How does a binder grip a surface where acidic side chains sit among aromatic and greasy ones? Carboxylates attract positive charges and hydrogen-bond donors, while rings and hydrocarbon chains favor nonpolar cover. This site on a YCII-related domain-containing protein from Blautia presents both, across helices, loops and a strand. All structures and binding effects here are inferred by computation, not observed.

Target sequence: MKYVLIFSDGESIEAETCETRKEAHEKMVKSYEKYYPEDQNETWADMSYLGEESALLYLNGDGTCCWSIYAV

Starting nanobody (VHH): QVQLVETGGGLVQAGGSLRLSCAASGSLDNIELMGWFRQAPGKEREFVATIKWSSGIRYYADSVKGRFTISRDNGKNMVYLQMHSLKPEDTAIYYCAASERPDYSDVESFAYWGQGTQVTVSS

Structure prediction before any mutation:
Amino acid sequence: MKYVLIFSDGESIEAETCETRKEAHEKMVKSYEKYYPEDQNETWADMSYLGEESALLYLNGDGTCCWSIYAV
Amino acid sequence: QVQLVETGGGLVQAGGSLRLSCAASGSLDNIELMGWFRQAPGKEREFVATIKWSSGIRYYADSVKGRFTISRDNGKNMVYLQMHSLKPEDTAIYYCAASERPDYSDVESFAYWGQGTQVTVSS
């Protein structure tokens, strides 16, 4: 069974196939941390979410990024 | 040495809300993560939510998605867990924990623990 990590920044959608759920999750976390704003305020942080199979990140009010992991 | 003290637990009806607080004291310079784990009767301690102390990045278990929010006040060395839409399966002892390591969800990576506060959700 393979997994797909889907990423969107509101302008494009990217997909990456992973061999395991753990690999997909680790890639999602690293990507989320890379995009996380350095001075994210508390309101946008409260609205953002990084979980096990999905994530939603508000870029300090300047748009959003989202991630999802699917089994394929 | 780090000391953690939880408050805010209690009895609440399903659908209700609670806010847990954790006061941290001691030598916090090396702490990378703080947050919450819980242990229901007969089960192992499990990850709920953690926050990276320097950046404020927050990590959640999927079981609490959209219902729980972790936050911090670095000026007061406080970590909070705001719980909404509580369910009977959320019943557990909730522990504040701190780690000097980067793994945000592995119980064994967290070296410092509070005594726990009971949360009971009735139907």

Numbering runs sequentially along each chain rather than following an antibody scheme. The nanobody's CDR2 loop initially faces target residues including E33, Y36, E42 and D46, its framework lies along the stretch from Y49 to S54, and CDR3 reaches H25 and V29. Each round makes replacements in the incumbent, the best design so far.

## Round 1: positions 52 and 57

Which binds more tightly, the K52->R + I57->W variant or the starting design? The starting design, by a wide predicted margin. In its CDR2, K52 forms a salt bridge with target E33, while I57 nestles against target Y32, E33 and Y36. The variant finds no reliable binding position. Arginine preserves the charge, so the bulky tryptophan is the likelier problem, though this pair cannot settle that.

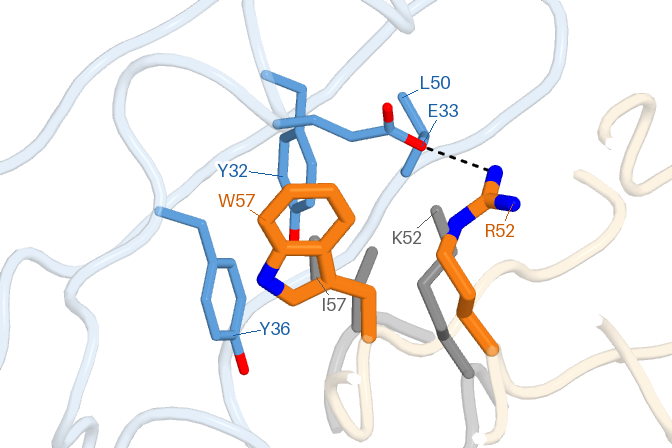
K52->R + I57->W near target Y32, E33, Y36 and L50, with old side chains gray, new ones orange and target residues blue. Here and below, any dashes link polar atoms that lie close in one sampled model; a bond that most other predictions lack is treated as absent in the text.

## Round 2: positions 58 and 101

Does R58->K + R101->E make the binder less effective? Yes, far less, by prediction. R58 in CDR2 forms salt bridges with target E42 and D46 and rests on A45, whereas R101 in CDR3 has no lasting contact. The variant cannot be placed with confidence. Lysine may be a poor substitute for arginine's broad, hydrogen-bonding tip, but the charge reversal at 101 could also be responsible.

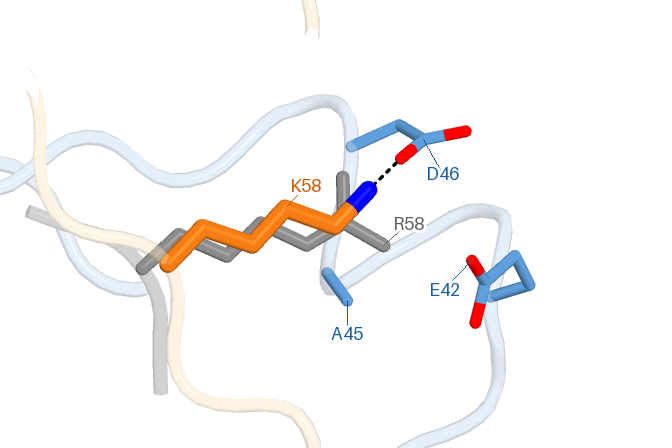
R58->K beside target E42, A45 and D46.

## Round 3: position 111

Does A111->D bring stronger binding? No, predicted binding about matches the incumbent's. Neither side chain at this CDR3 position steadily touches the target, which may explain why the added charge matters little. Alanine stays.

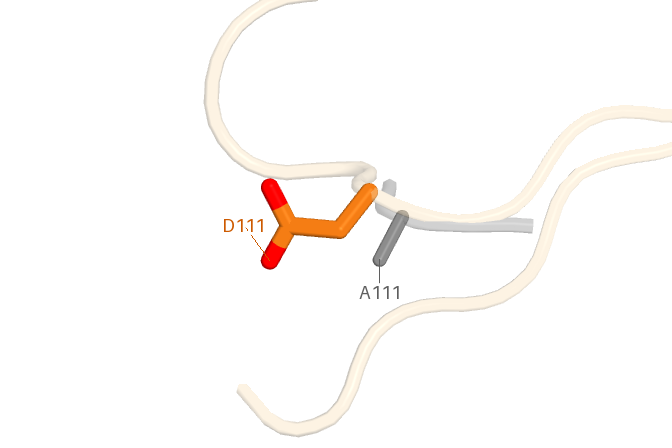
A111->D, with no target residue near enough to draw.

## Round 4: position 59

Between the Y59->R variant and the incumbent, which holds on more tightly? The incumbent is predicted to, by far. Y59 in CDR2 hydrogen-bonds to target E33 and leans on L50. Arginine still touches L50 but bonds to target H25 instead, and the binder's Y104 loses its own contacts with H25 and V29. A flexible, charged chain seems unable to stand in for the ring without unsettling its neighbor.

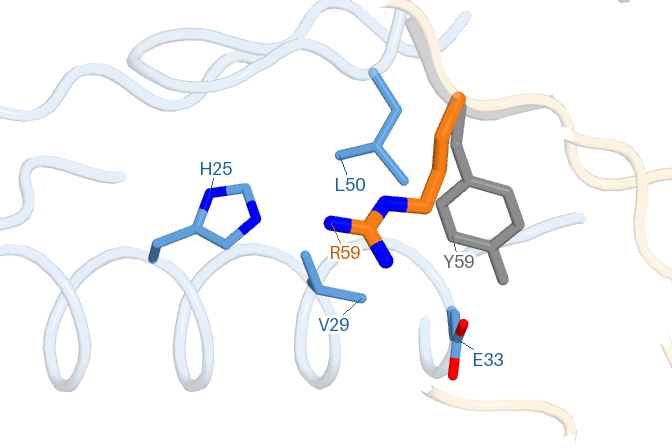
Y59->R among target H25, V29, E33 and L50.

## Round 5: position 56

Does G56->S impair binding? Yes, severely, according to the model. G56 in CDR2 only grazes target Y36, yet with serine no dependable complex emerges. So slight a contact does not explain the loss. Glycine permits backbone angles that other residues resist, and the loop may need that freedom.

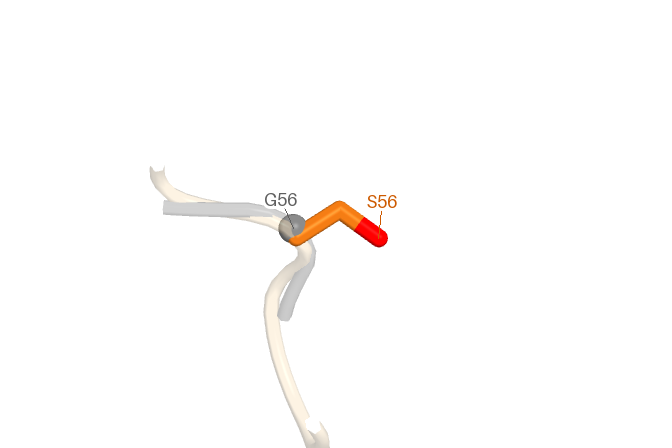
G56->S, with no target residue within drawing range.

## Round 6: position 103

Does D103->E strengthen binding? Yes, the computed binding is stronger. This CDR3 replacement keeps the negative charge and adds one methylene group. Neither residue holds a steady contact with the target, so the contacts leave the gain unexplained. E103 is carried forward in the new incumbent.

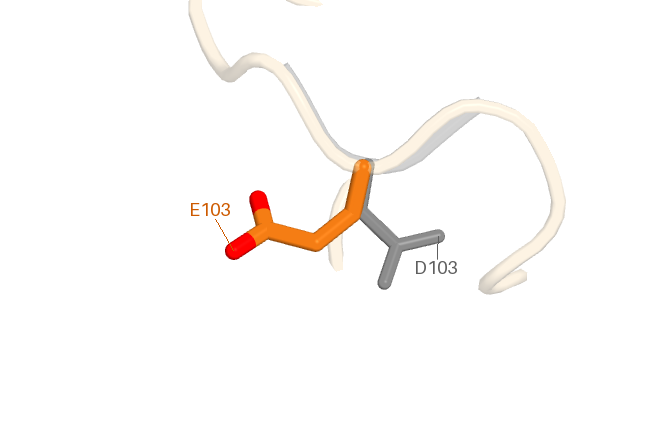
D103->E, with no target residue close enough to show.

## Round 7: position 109

Which binds better, the S109->A variant or the incumbent? Neither; their predicted binding looks equivalent. This CDR3 residue has no persistent target partner with or without its hydroxyl, so there is apparently little to lose. Serine is retained.

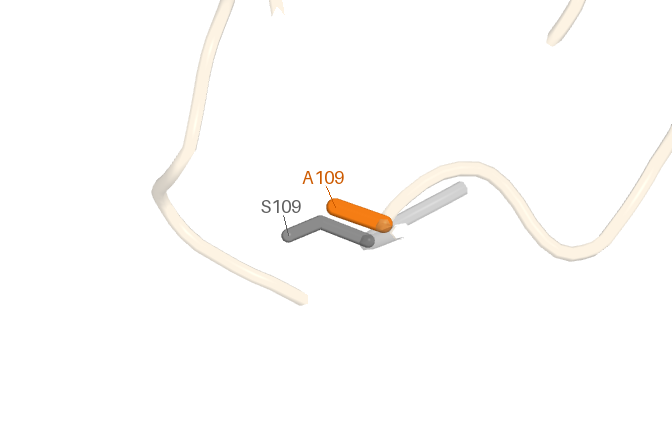
S109->A, with no target residue near enough to appear.

## Round 8: positions 56 and 57

Does G56->W + I57->L leave the binder less effective? Yes, the predicted loss is large. The incumbent brushes target Y36 with G56 and fits I57 against Y32, E33 and Y36, but the variant has no trustworthy placement. Leucine stays nonpolar while changing the branching, and tryptophan adds great bulk where even serine fares badly. Losing glycine could be enough, so leucine's own effect remains unknown.

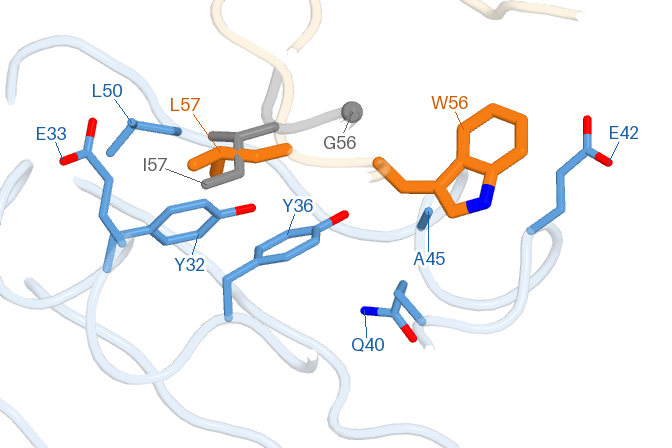
G56->W + I57->L amid target residues including Y32, E33, Y36 and E42.

## Round 9: position 53

Does W53->M lead to tighter binding? Yes, the model favors it over the incumbent. A large rigid ring in CDR2 gives way to a slimmer, flexible chain, and neither engages the target consistently. An indirect effect on the loop is possible, but no contact accounts for the improvement. The new incumbent carries M53 along with E103.

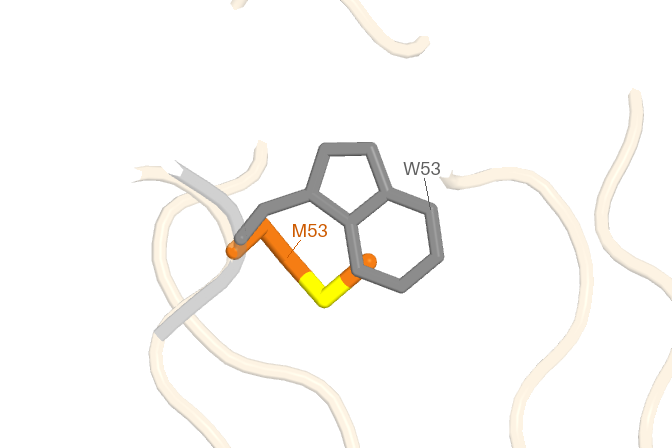
W53->M, with no target residue close enough to draw.

## Round 10: position 58

Of the R58->A variant and the incumbent, which binds more tightly? The incumbent does, and the computed gap is large. Alanine's methyl group cannot reproduce the salt bridges to target E42 and D46, and offers little cover for A45. No convincing binding arrangement is found. Because this replacement comes alone, it shows directly how much the prediction depends on R58.

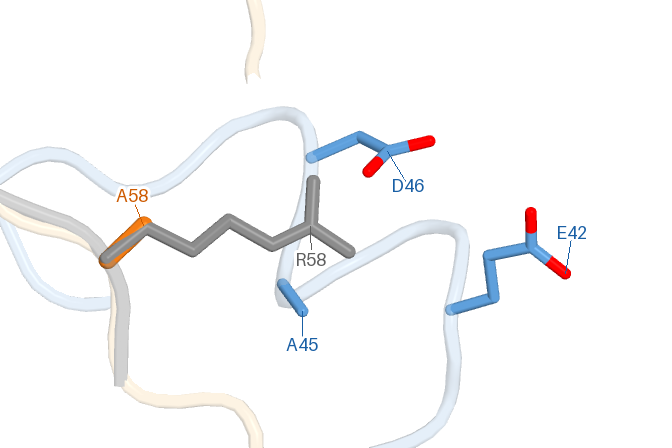
R58->A facing target E42, A45 and D46.

## Round 11: positions 58 and 59

Does R58->Y + Y59->I reduce the binder's effectiveness? Yes, predicted binding falls sharply. Tyrosine at 58 still meets target A45 and hydrogen-bonds to D46, but cannot form salt bridges. Y59, which in this incumbent bonds to target H25 and lies against H25, L50 and G51, becomes an isoleucine touching only L50.

The binder also shifts. Its framework residues Y60 and D62 lose their hold on target Y49, and Y60 loses its backbone hydrogen bond with L50. Binder K65 gains a bond to the backbone of target S48, but binder R101 and E103 approach like charges on target K22 and E26, respectively. Either replacement could drive the rearrangement.

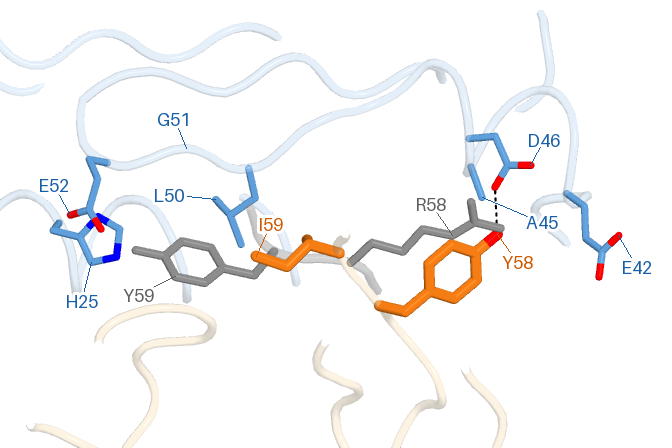
R58->Y + Y59->I near target H25, E42, A45, D46, L50 and G51.

## Round 12: positions 52 and 109

Does K52->R + S109->D produce stronger binding? Yes, binding is predicted to improve. Arginine keeps the salt bridge to target E33, while position 109 still has no regular contact. Arginine's broader tip may suit the carboxylate, but neither replacement can be credited separately. Both join the incumbent. Seeing R52 tolerated here also points toward I57->W as the trouble in round 1.

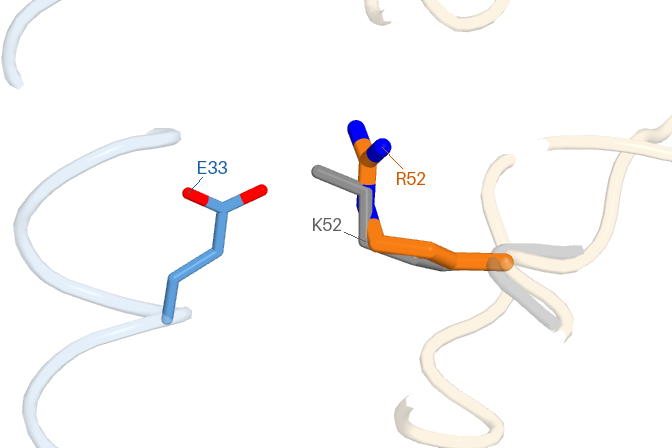
K52->R opposite target E33.

## Round 13: positions 56 and 58

Which is the tighter binder, the G56->L + R58->V variant or the incumbent? The incumbent, by a long way in the model. G56 skims target Y36, and R58 now pairs with D46 alone while resting on A45. With two nonpolar replacements, no binding position is credible. Losing either the glycine's flexibility or the arginine's charge might suffice.

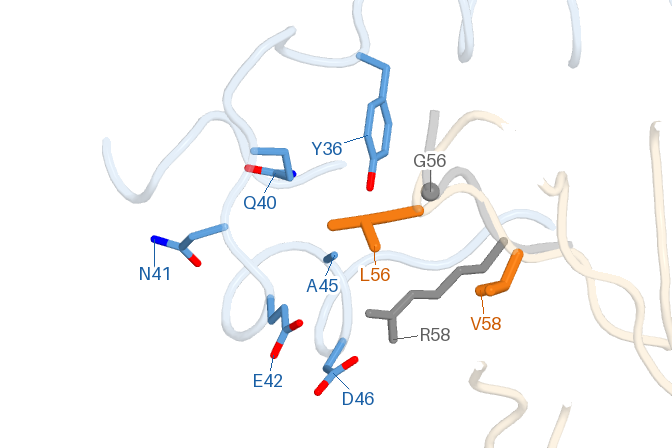
G56->L + R58->V near target residues including Y36, E42, A45 and D46.

## Round 14: positions 58 and 59

Is the binder less effective with R58->S + Y59->R? Yes, it is expected to be much weaker, and its placement becomes uncertain. Serine is short and uncharged where R58 bridges to target D46, and arginine removes the ring lying against target H25, L50 and G51. The pair still contains one arginine, which suggests that a positive charge must be precisely placed to help.

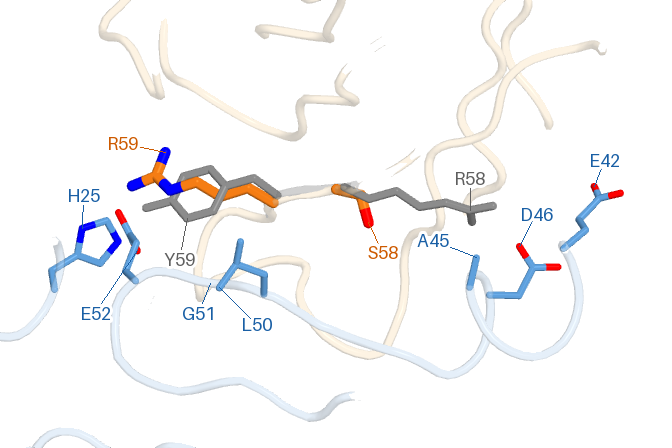
R58->S + Y59->R, overlaid on the earlier design's pose, near target H25, D46, L50 and G51.

## Round 15: position 52

Does R52->Y tighten binding? No, computed binding weakens greatly. The salt bridge with target E33 dwindles to a glancing touch, and the binder's Y104, by now hydrogen-bonded to E33, loses that bond too. Since lysine and arginine both pair with this glutamate, position 52 appears to need a long, positive side chain.

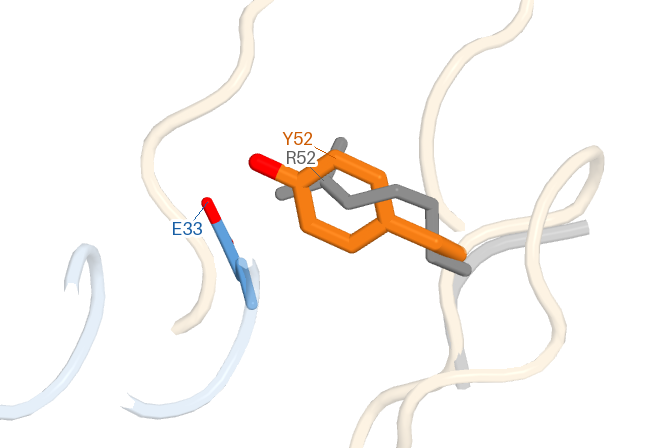
R52->Y beside target E33.

## Round 16: position 104

Does the Y104->L variant or the incumbent bind more tightly? The incumbent has a large predicted advantage. Y104 in CDR3 covers target V29 and L50 and hydrogen-bonds to E33. Leucine keeps only the V29 contact, and a new contact between binder Y59 and target E52 does not compensate. Tyrosine probably suits this mixed patch because its ring serves the nonpolar residues while its hydroxyl reaches the acid.

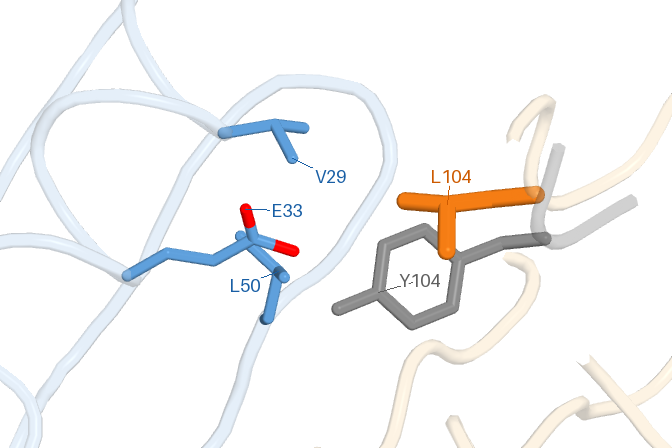
Y104->L among target V29, E33 and L50.

## Round 17: positions 58 and 104

Does R58->M + Y104->K make the binder less effective? Yes, the prediction is far poorer, with no well-defined complex. Methionine offers length but no charge for target D46. Lysine could in principle pair with target E33, but lacks the ring that covers V29 and L50. Both positions have proved sensitive alone, so the blame cannot be divided.

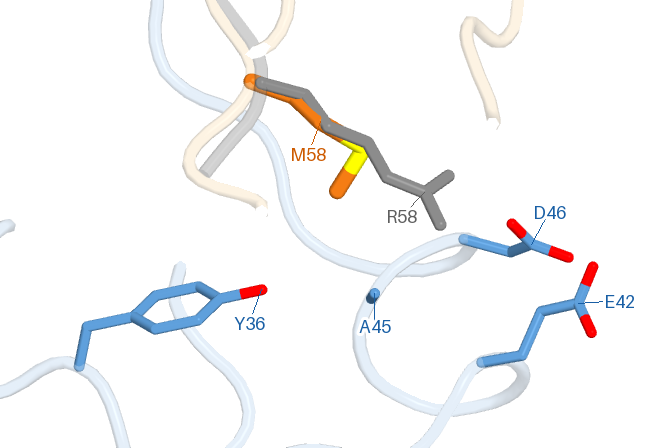
R58->M, superimposed on the earlier design's pose, near target Y36, E42, A45 and D46.

## The resulting design

Which design comes out best overall? The round 12 incumbent, carrying K52->R + W53->M + D103->E + S109->D. It is predicted to bind far better than the start, with a confidently modelled interface. Only one of its replacements, R52, steadily touches the target, so direct contacts explain little of the gain.

Final sequence: QVQLVETGGGLVQAGGSLRLSCAASGSLDNIELMGWFRQAPGKEREFVATIRMSSGIRYYADSVKGRFTISRDNGKNMVYLQMHSLKPEDTAIYYCAASERPEYSDVEDFAYWGQGTQVTVSS

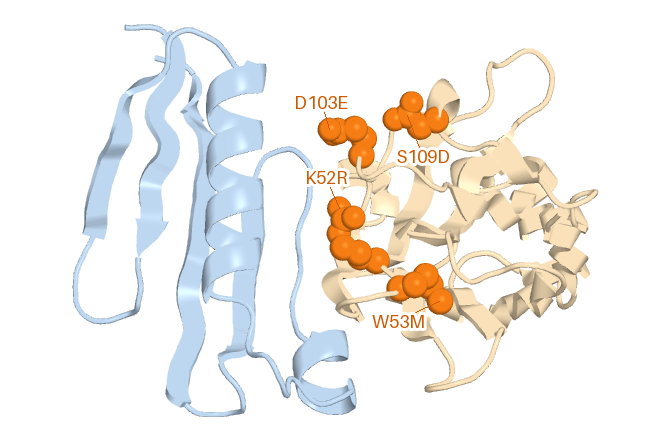
The final complex, with the target pale blue, the binder pale orange and side chains that differ from the start as orange spheres.

What does this target want from a binder? The predictions favor a positive side chain at binder position 52 for target E33, and arginine at 58 for target D46 and A45. They favor tyrosines at 59 and 104, whose rings cover target H25, V29, L50 and G51 and which form hydrogen bonds to H25 and E33. Glycine is preferred at 56. Isoleucine at 57 fits against target Y32, E33 and Y36, although its alternatives are tried only in pairs.

The framework also carries the modelled interface, though no round replaces these residues. Binder Y60, D62 and K65 gather around target Y49, Y60 bonds backbone to backbone with target L50, K65 bonds to target S54, and T69 rests on target D46. Binder D62 sits close to the like charges of target E52 and E53, a possible weak point.

The predictions argue against adding a side chain at 56, removing the charge at 52 or 58, and trading either tyrosine for an aliphatic or positive residue. They leave more room away from the contacts, favoring methionine at 53 and glutamate at 103 and tolerating the changes tried at 109 and 111.